# Reading a nanobody interface with a DUF3805 protein, swap by swap

A tryptophan on a strand marks this site on the DUF3805 domain-containing protein from Flavobacterium, a surface built from strands, loops and a helix.

Target sequence: MKQLNIPFKLGMQYDNWEFDLEVTKDRIEDCDSYIYMGKKFNKFLNYSKYKTELIFNLDVLEAVLISFENSNSDYNELSEIVNLKLNCFSETLENNEVKICRFVTKSNEVWILETTSNLYLLVSNIKYSLDIINSLLC

Starting nanobody: EVQLLESGGGEVQPGGSLRLSCAASGFTISDYPMHWYRQAPGKQREWVSTIDRSGSTYYAESVKGRFTISRDNAKNTLYLQMSSLRAEDTAVYYCARLDLSQPFLLVWGQGTLVTVKP

All structures and binding changes here are computed, and none has been checked by experiment. Numbering runs sequentially along each chain, without an antibody scheme. Every swap is made in the binder, starting from the best design so far, called the parent.

## Aspartate 52 to methionine

What happens when this CDR2 acid becomes methionine?

Prediction: The modelled interaction gets weaker, so the parent stays. Binder Asp52 rests against target Phe89. The variant cannot be placed reliably, which leaves the cause unclear.

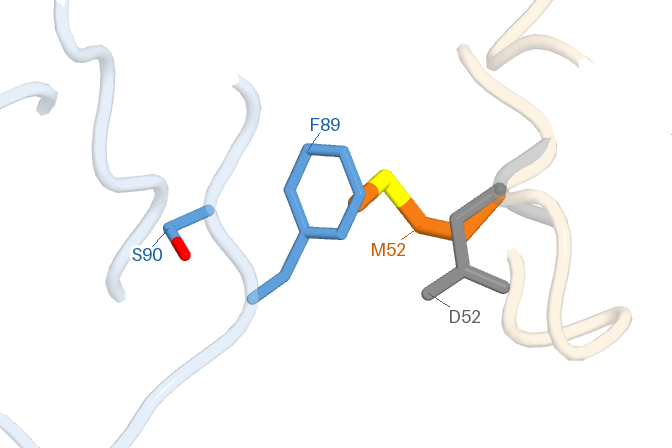
Aspartate 52 (old side chain, gray) to methionine (new, orange), overlaid on the parent's pose beside target Phe89 and Ser90 (blue). Dashes in these pictures mark polar contacts in a single prediction; the text follows the consensus of the predictions, so the two can differ.

## Tyrosine 58 to isoleucine, leucine 100 to histidine

How do a smaller CDR2 residue and a more polar CDR3 residue fare together?

Prediction: The pair comes out behind and is dropped. In the parent, Tyr58 meets target Val104, while Leu100 lies against target Leu93, Glu94, Asn95 and Ile100. Histidine may suit that partly greasy patch poorly, but no dependable pose emerges and either swap could be responsible.

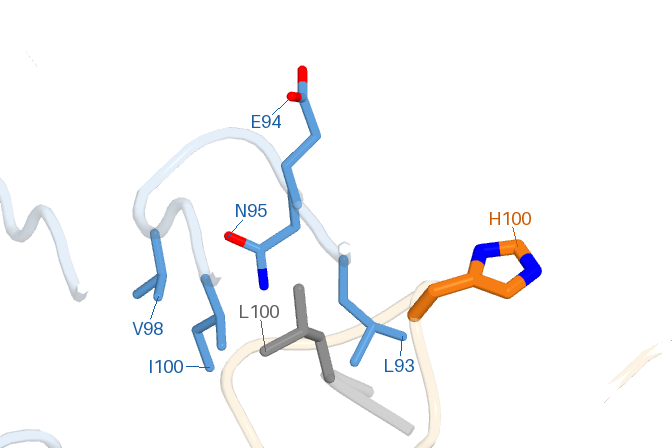
Leucine 100 to histidine, overlaid on the parent's pose near target Leu93, Asn95 and Ile100.

## Leucine 106 to methionine

Does an unbranched side chain matter here in CDR3?

Prediction: Predicted affinity is higher, and this variant becomes the parent. Methionine touches target Leu130, as leucine does. Elsewhere, hydrogen bonds form from binder Gln44 to target Asn125 and from the binder's Pro103 backbone to target Asn134, while some packing is lost. Methionine's flexibility may let the interface settle differently.

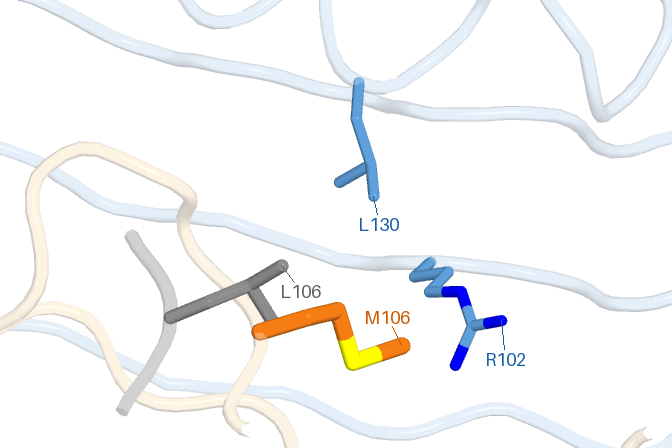
Leucine 106 to methionine beside target Arg102 and Leu130.

## Tyrosine 58 to leucine, aspartate 99 to serine

What follows from removing a ring and a charge?

Prediction: Modelled binding is about the same, and the parent stays. Binder Tyr58 now leans on target Phe89, and leucine preserves that contact. Binder residue 99 only grazes target Leu93 in either form.

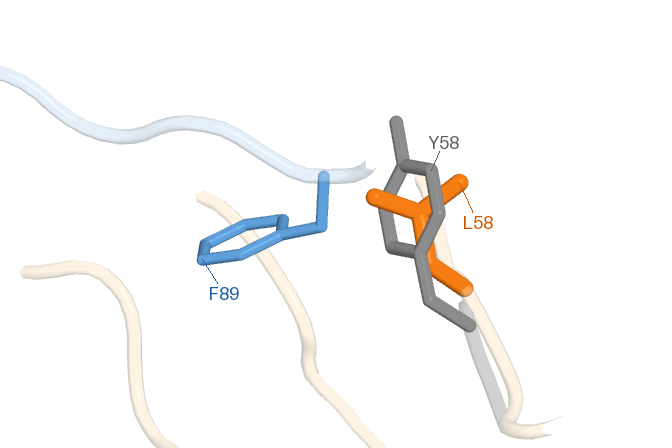
Tyrosine 58 to leucine beside target Phe89.

## Methionine 106 to tyrosine

How does an aromatic ring compare with methionine?

Prediction: The swap is predicted to impair binding, so methionine stays. Tyrosine still meets target Leu130 and adds a hydrogen bond to target Arg102. However, binder Leu98 loses target Trp111, and the binder's Pro103 backbone bond disappears. The rigid ring may cost its neighbors more than it adds.

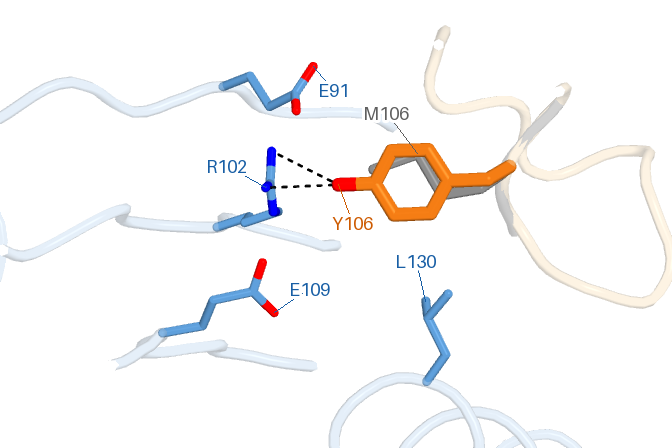
Methionine 106 to tyrosine near target Arg102 and Leu130.

## Tyrosine 58 to tryptophan, aspartate 99 to tryptophan

What do two large rings do?

Prediction: The modelled interaction gets much stronger, and both swaps carry forward. Binder Trp58 covers target Cys88 as well as Phe89, whereas Trp99 finds no lasting partner. The pose shifts, bringing binder Phe104 against target Ile100 and breaking the hydrogen bond from binder His35 to target Glu91. The broader ring at 58 plausibly helps, though Trp99 could act by reshaping CDR3.

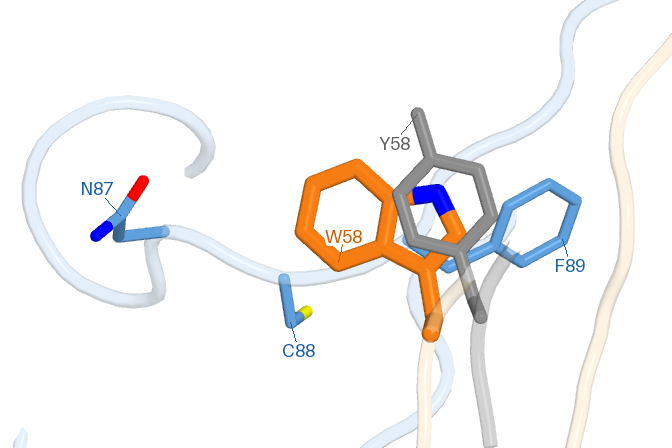
Tyrosine 58 to tryptophan beside target Asn87, Cys88 and Phe89.

## Proline 33 to alanine, phenylalanine 104 to glycine

What comes of trimming side chains in CDR1 and CDR3?

Prediction: Predicted affinity is lower, and neither swap is kept. Binder Ala33 retains target Phe89 but loses Glu91. Glycine gives up phenylalanine's contacts with target Leu93, Ile100, Ile133 and Leu137, plus a backbone hydrogen bond to target Asn134. Lost hydrophobic burial is a likely contributor.

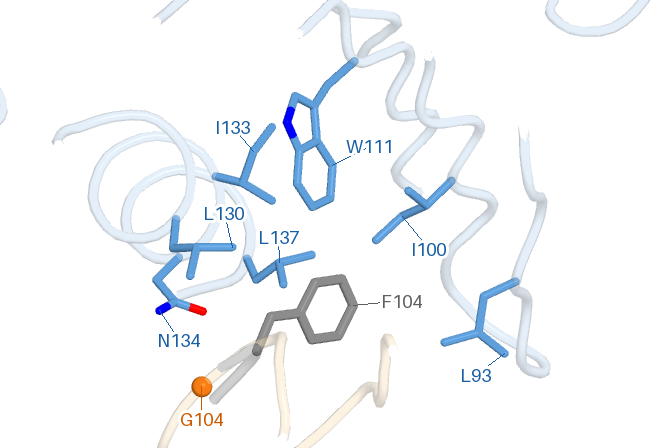
Phenylalanine 104 to glycine near target Leu93, Ile100, Ile133 and Leu137.

## Proline 33 to isoleucine, leucine 98 to arginine

How does the site respond to a branched side chain and a positive charge?

Prediction: The variant comes out far behind and is discarded. Binder Pro33 sits against target Phe89 and Glu91, and binder Leu98 against target Glu91, Trp111 and Leu130. Burying arginine there may be costly despite the nearby acid, but the variant's pose is too uncertain to tell.

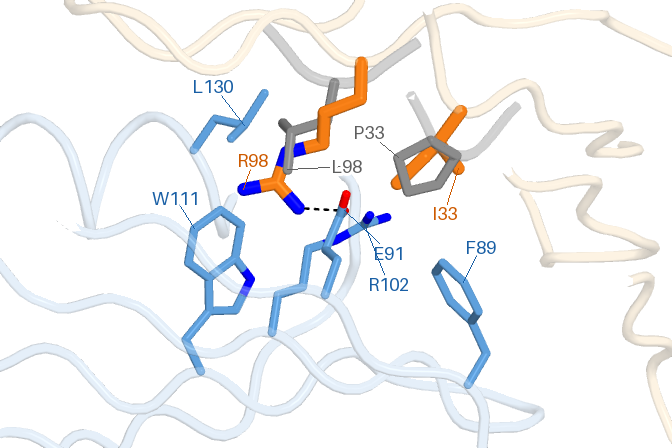
Leucine 98 to arginine and proline 33 to isoleucine near target Phe89, Glu91 and Trp111.

## Glutamine 102 to valine, proline 103 to alanine

What if these CDR3 neighbors become valine and alanine?

Prediction: Together they are predicted to improve binding, giving a new parent. Valine touches target Leu137 less than glutamine does, and alanine merely brushes the helix. The benefit may be indirect: binder His35 regains its bond to target Glu91, and binder Leu98 and Leu100 pick up target Leu93 and Glu94, respectively.

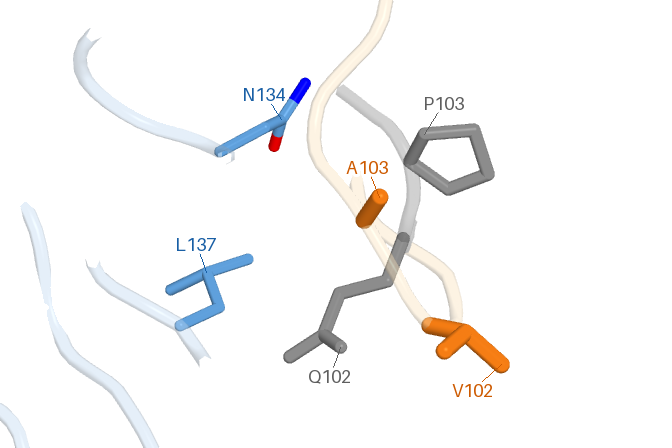
Glutamine 102 to valine and proline 103 to alanine beside target Asn134 and Leu137.

## Threonine 50 to lysine, leucine 100 to arginine

What is the effect of two long, basic side chains?

Prediction: The modelled interaction gets much weaker, so the parent stands. Binder Thr50 contacts target Phe89, and binder Leu100 spans target Leu93, Glu94, Asn95 and Val98. No trustworthy pose results, perhaps because long, charged groups fit these spots badly.

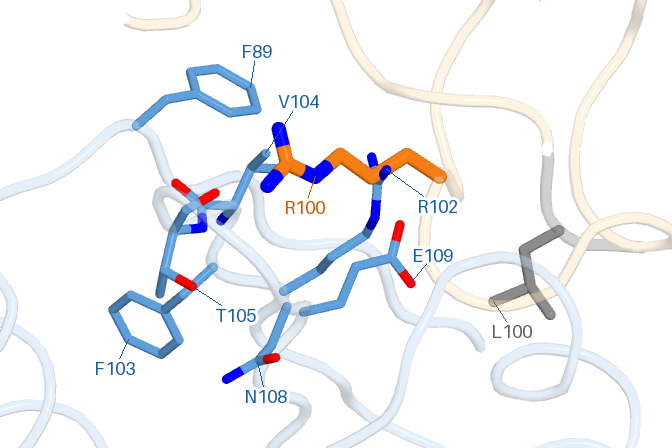
Leucine 100 to arginine, overlaid on the parent's pose, with target Phe89, Arg102 and Glu109.

## Histidine 35 to lysine

How does lysine compare with this CDR1 histidine?

Prediction: Predicted affinity is far lower, and histidine stays. Its ring lies against target Phe89 while hydrogen bonding to target Glu91. Lysine could in principle pair with that acid, yet yields no reliable pose, suggesting that charge cannot replace the ring's shape.

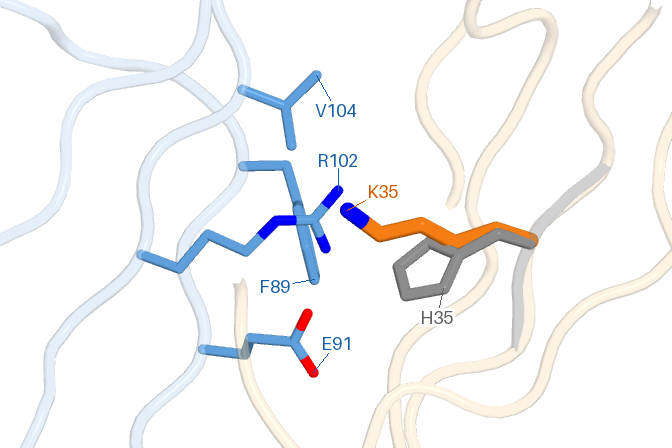
Histidine 35 to lysine, overlaid on the parent's pose near target Phe89, Glu91 and Arg102.

## Leucine 98 to histidine, serine 101 to methionine

What if one CDR3 position gains polarity and another loses it?

Prediction: The pair is predicted to impair binding severely and is dropped. Binder Leu98 nestles against target Glu91, Leu93 and Trp111, and the binder's Ser101 backbone bonds to target Asn95. Histidine may disrupt the nonpolar packing, although the variant's placement is unresolved.

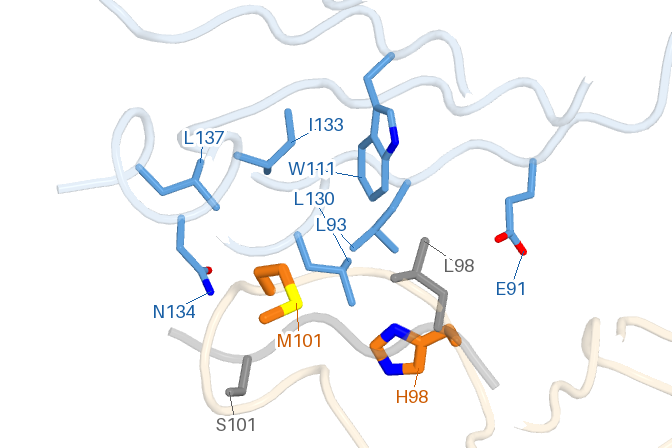
Leucine 98 to histidine and serine 101 to methionine, with target Glu91, Leu93 and Trp111.

## Histidine 35 to tyrosine, leucine 105 to threonine

Do two hydroxyl-bearing residues change anything?

Prediction: Predicted affinity is essentially unchanged, so the parent stays. Tyrosine preserves histidine's contacts with target Phe89 and Glu91, consistent with a polar ring suiting this position. Its extra hydrogen bond to target Arg102 brings no evident net gain. Binder residue 105 only skims target Leu130 either way.

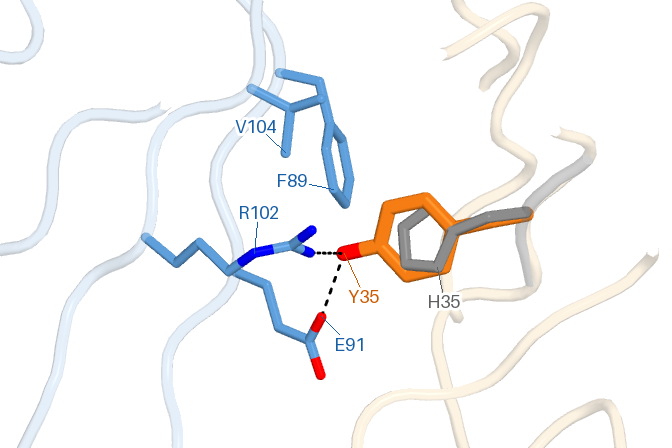
Histidine 35 to tyrosine beside target Phe89, Glu91 and Arg102.

## Tryptophan 58 to tyrosine, phenylalanine 104 to glycine

What happens when one ring shrinks and another goes?

Prediction: This variant falls far behind in the prediction and is set aside. Binder residue 58 loses target Cys88, and binder Gly104 holds no stable contact. The pose shifts and binder Leu105 moves onto target Trp111, Leu130 and Ile133, apparently without making up the loss.

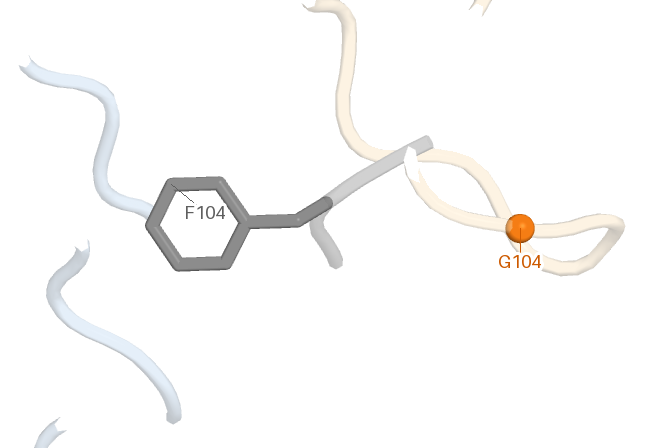
Phenylalanine 104 to glycine, with the parent overlaid on the variant's pose.

## Aspartate 52 to serine, phenylalanine 104 to methionine

How do serine and a flexible hydrophobic chain fare?

Prediction: The modelled interaction gets weaker, and the parent remains. Binder residue 52 hardly reaches target Phe89 in either form. Methionine loses phenylalanine's hydrophobic contacts and the backbone bond to target Asn134, making it the likelier cause.

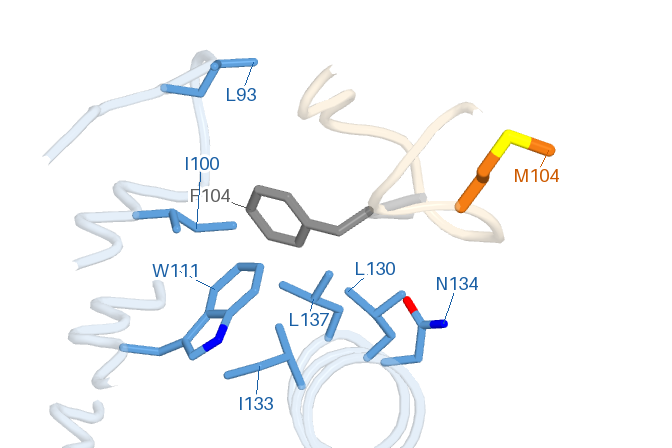
Phenylalanine 104 to methionine near target Trp111, Ile133 and Asn134.

## Phenylalanine 104 to valine

What about a short, branched side chain instead?

Prediction: The two come out about level, and phenylalanine stays. Valine reaches less of the patch but fits against target Trp111, Leu130 and Ile133 and keeps the backbone bond to target Asn134. Staying seated there seems to matter more than aromaticity.

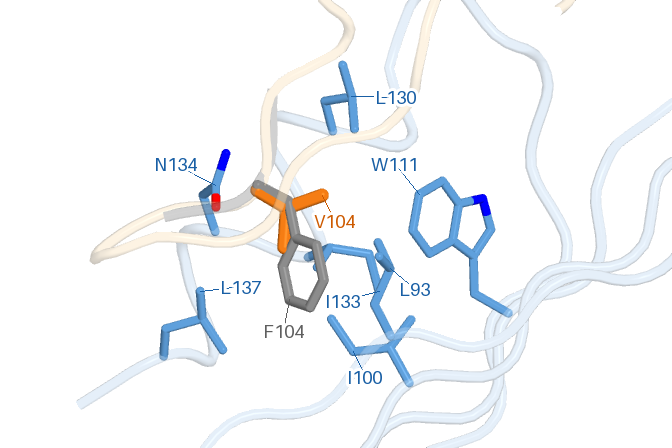
Phenylalanine 104 to valine near target Trp111, Leu130, Ile133 and Asn134.

## The resulting design and the target's preferences

The best design overall: EVQLLESGGGEVQPGGSLRLSCAASGFTISDYPMHWYRQAPGKQREWVSTIDRSGSTWYAESVKGRFTISRDNAKNTLYLQMSSLRAEDTAVYYCARLWLSVAFLMVWGQGTLVTVKP

It combines tyrosine 58 to tryptophan, aspartate 99 to tryptophan, glutamine 102 to valine, proline 103 to alanine and leucine 106 to methionine. Its predicted affinity is far higher than the starting nanobody's.

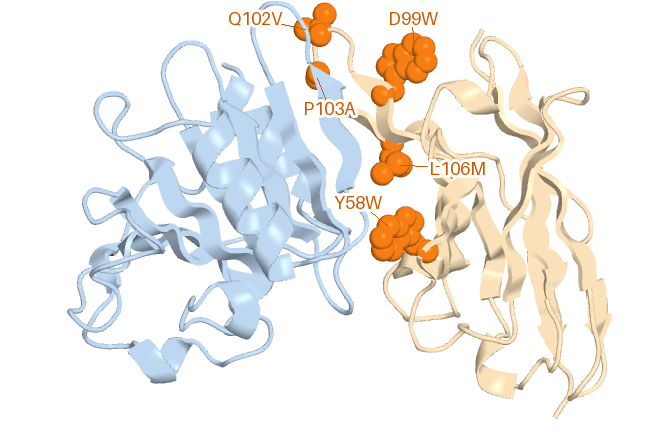
The final complex, with the target pale blue, the binder pale orange and side chains that differ from the start as orange spheres.

The predictions favor a binder that surrounds target Phe89 with its own Pro33, Thr50 and a broad ring such as Trp58. Binder position 35 suits a ring that can also hydrogen bond to target Glu91, either histidine or tyrosine.

In CDR3, they favor leucines at 98 and 100 around target Leu93, and phenylalanine or valine at 104, seated against target Trp111 and Ile133 with a backbone bond to target Asn134. Flexible methionine is preferred at binder position 106. The binder should avoid lysine at 35 and tyrosine at 106. On the less certain evidence of paired swaps, it should also avoid lysine at 50, arginine or histidine at 98 and 100, and glycine or methionine at 104.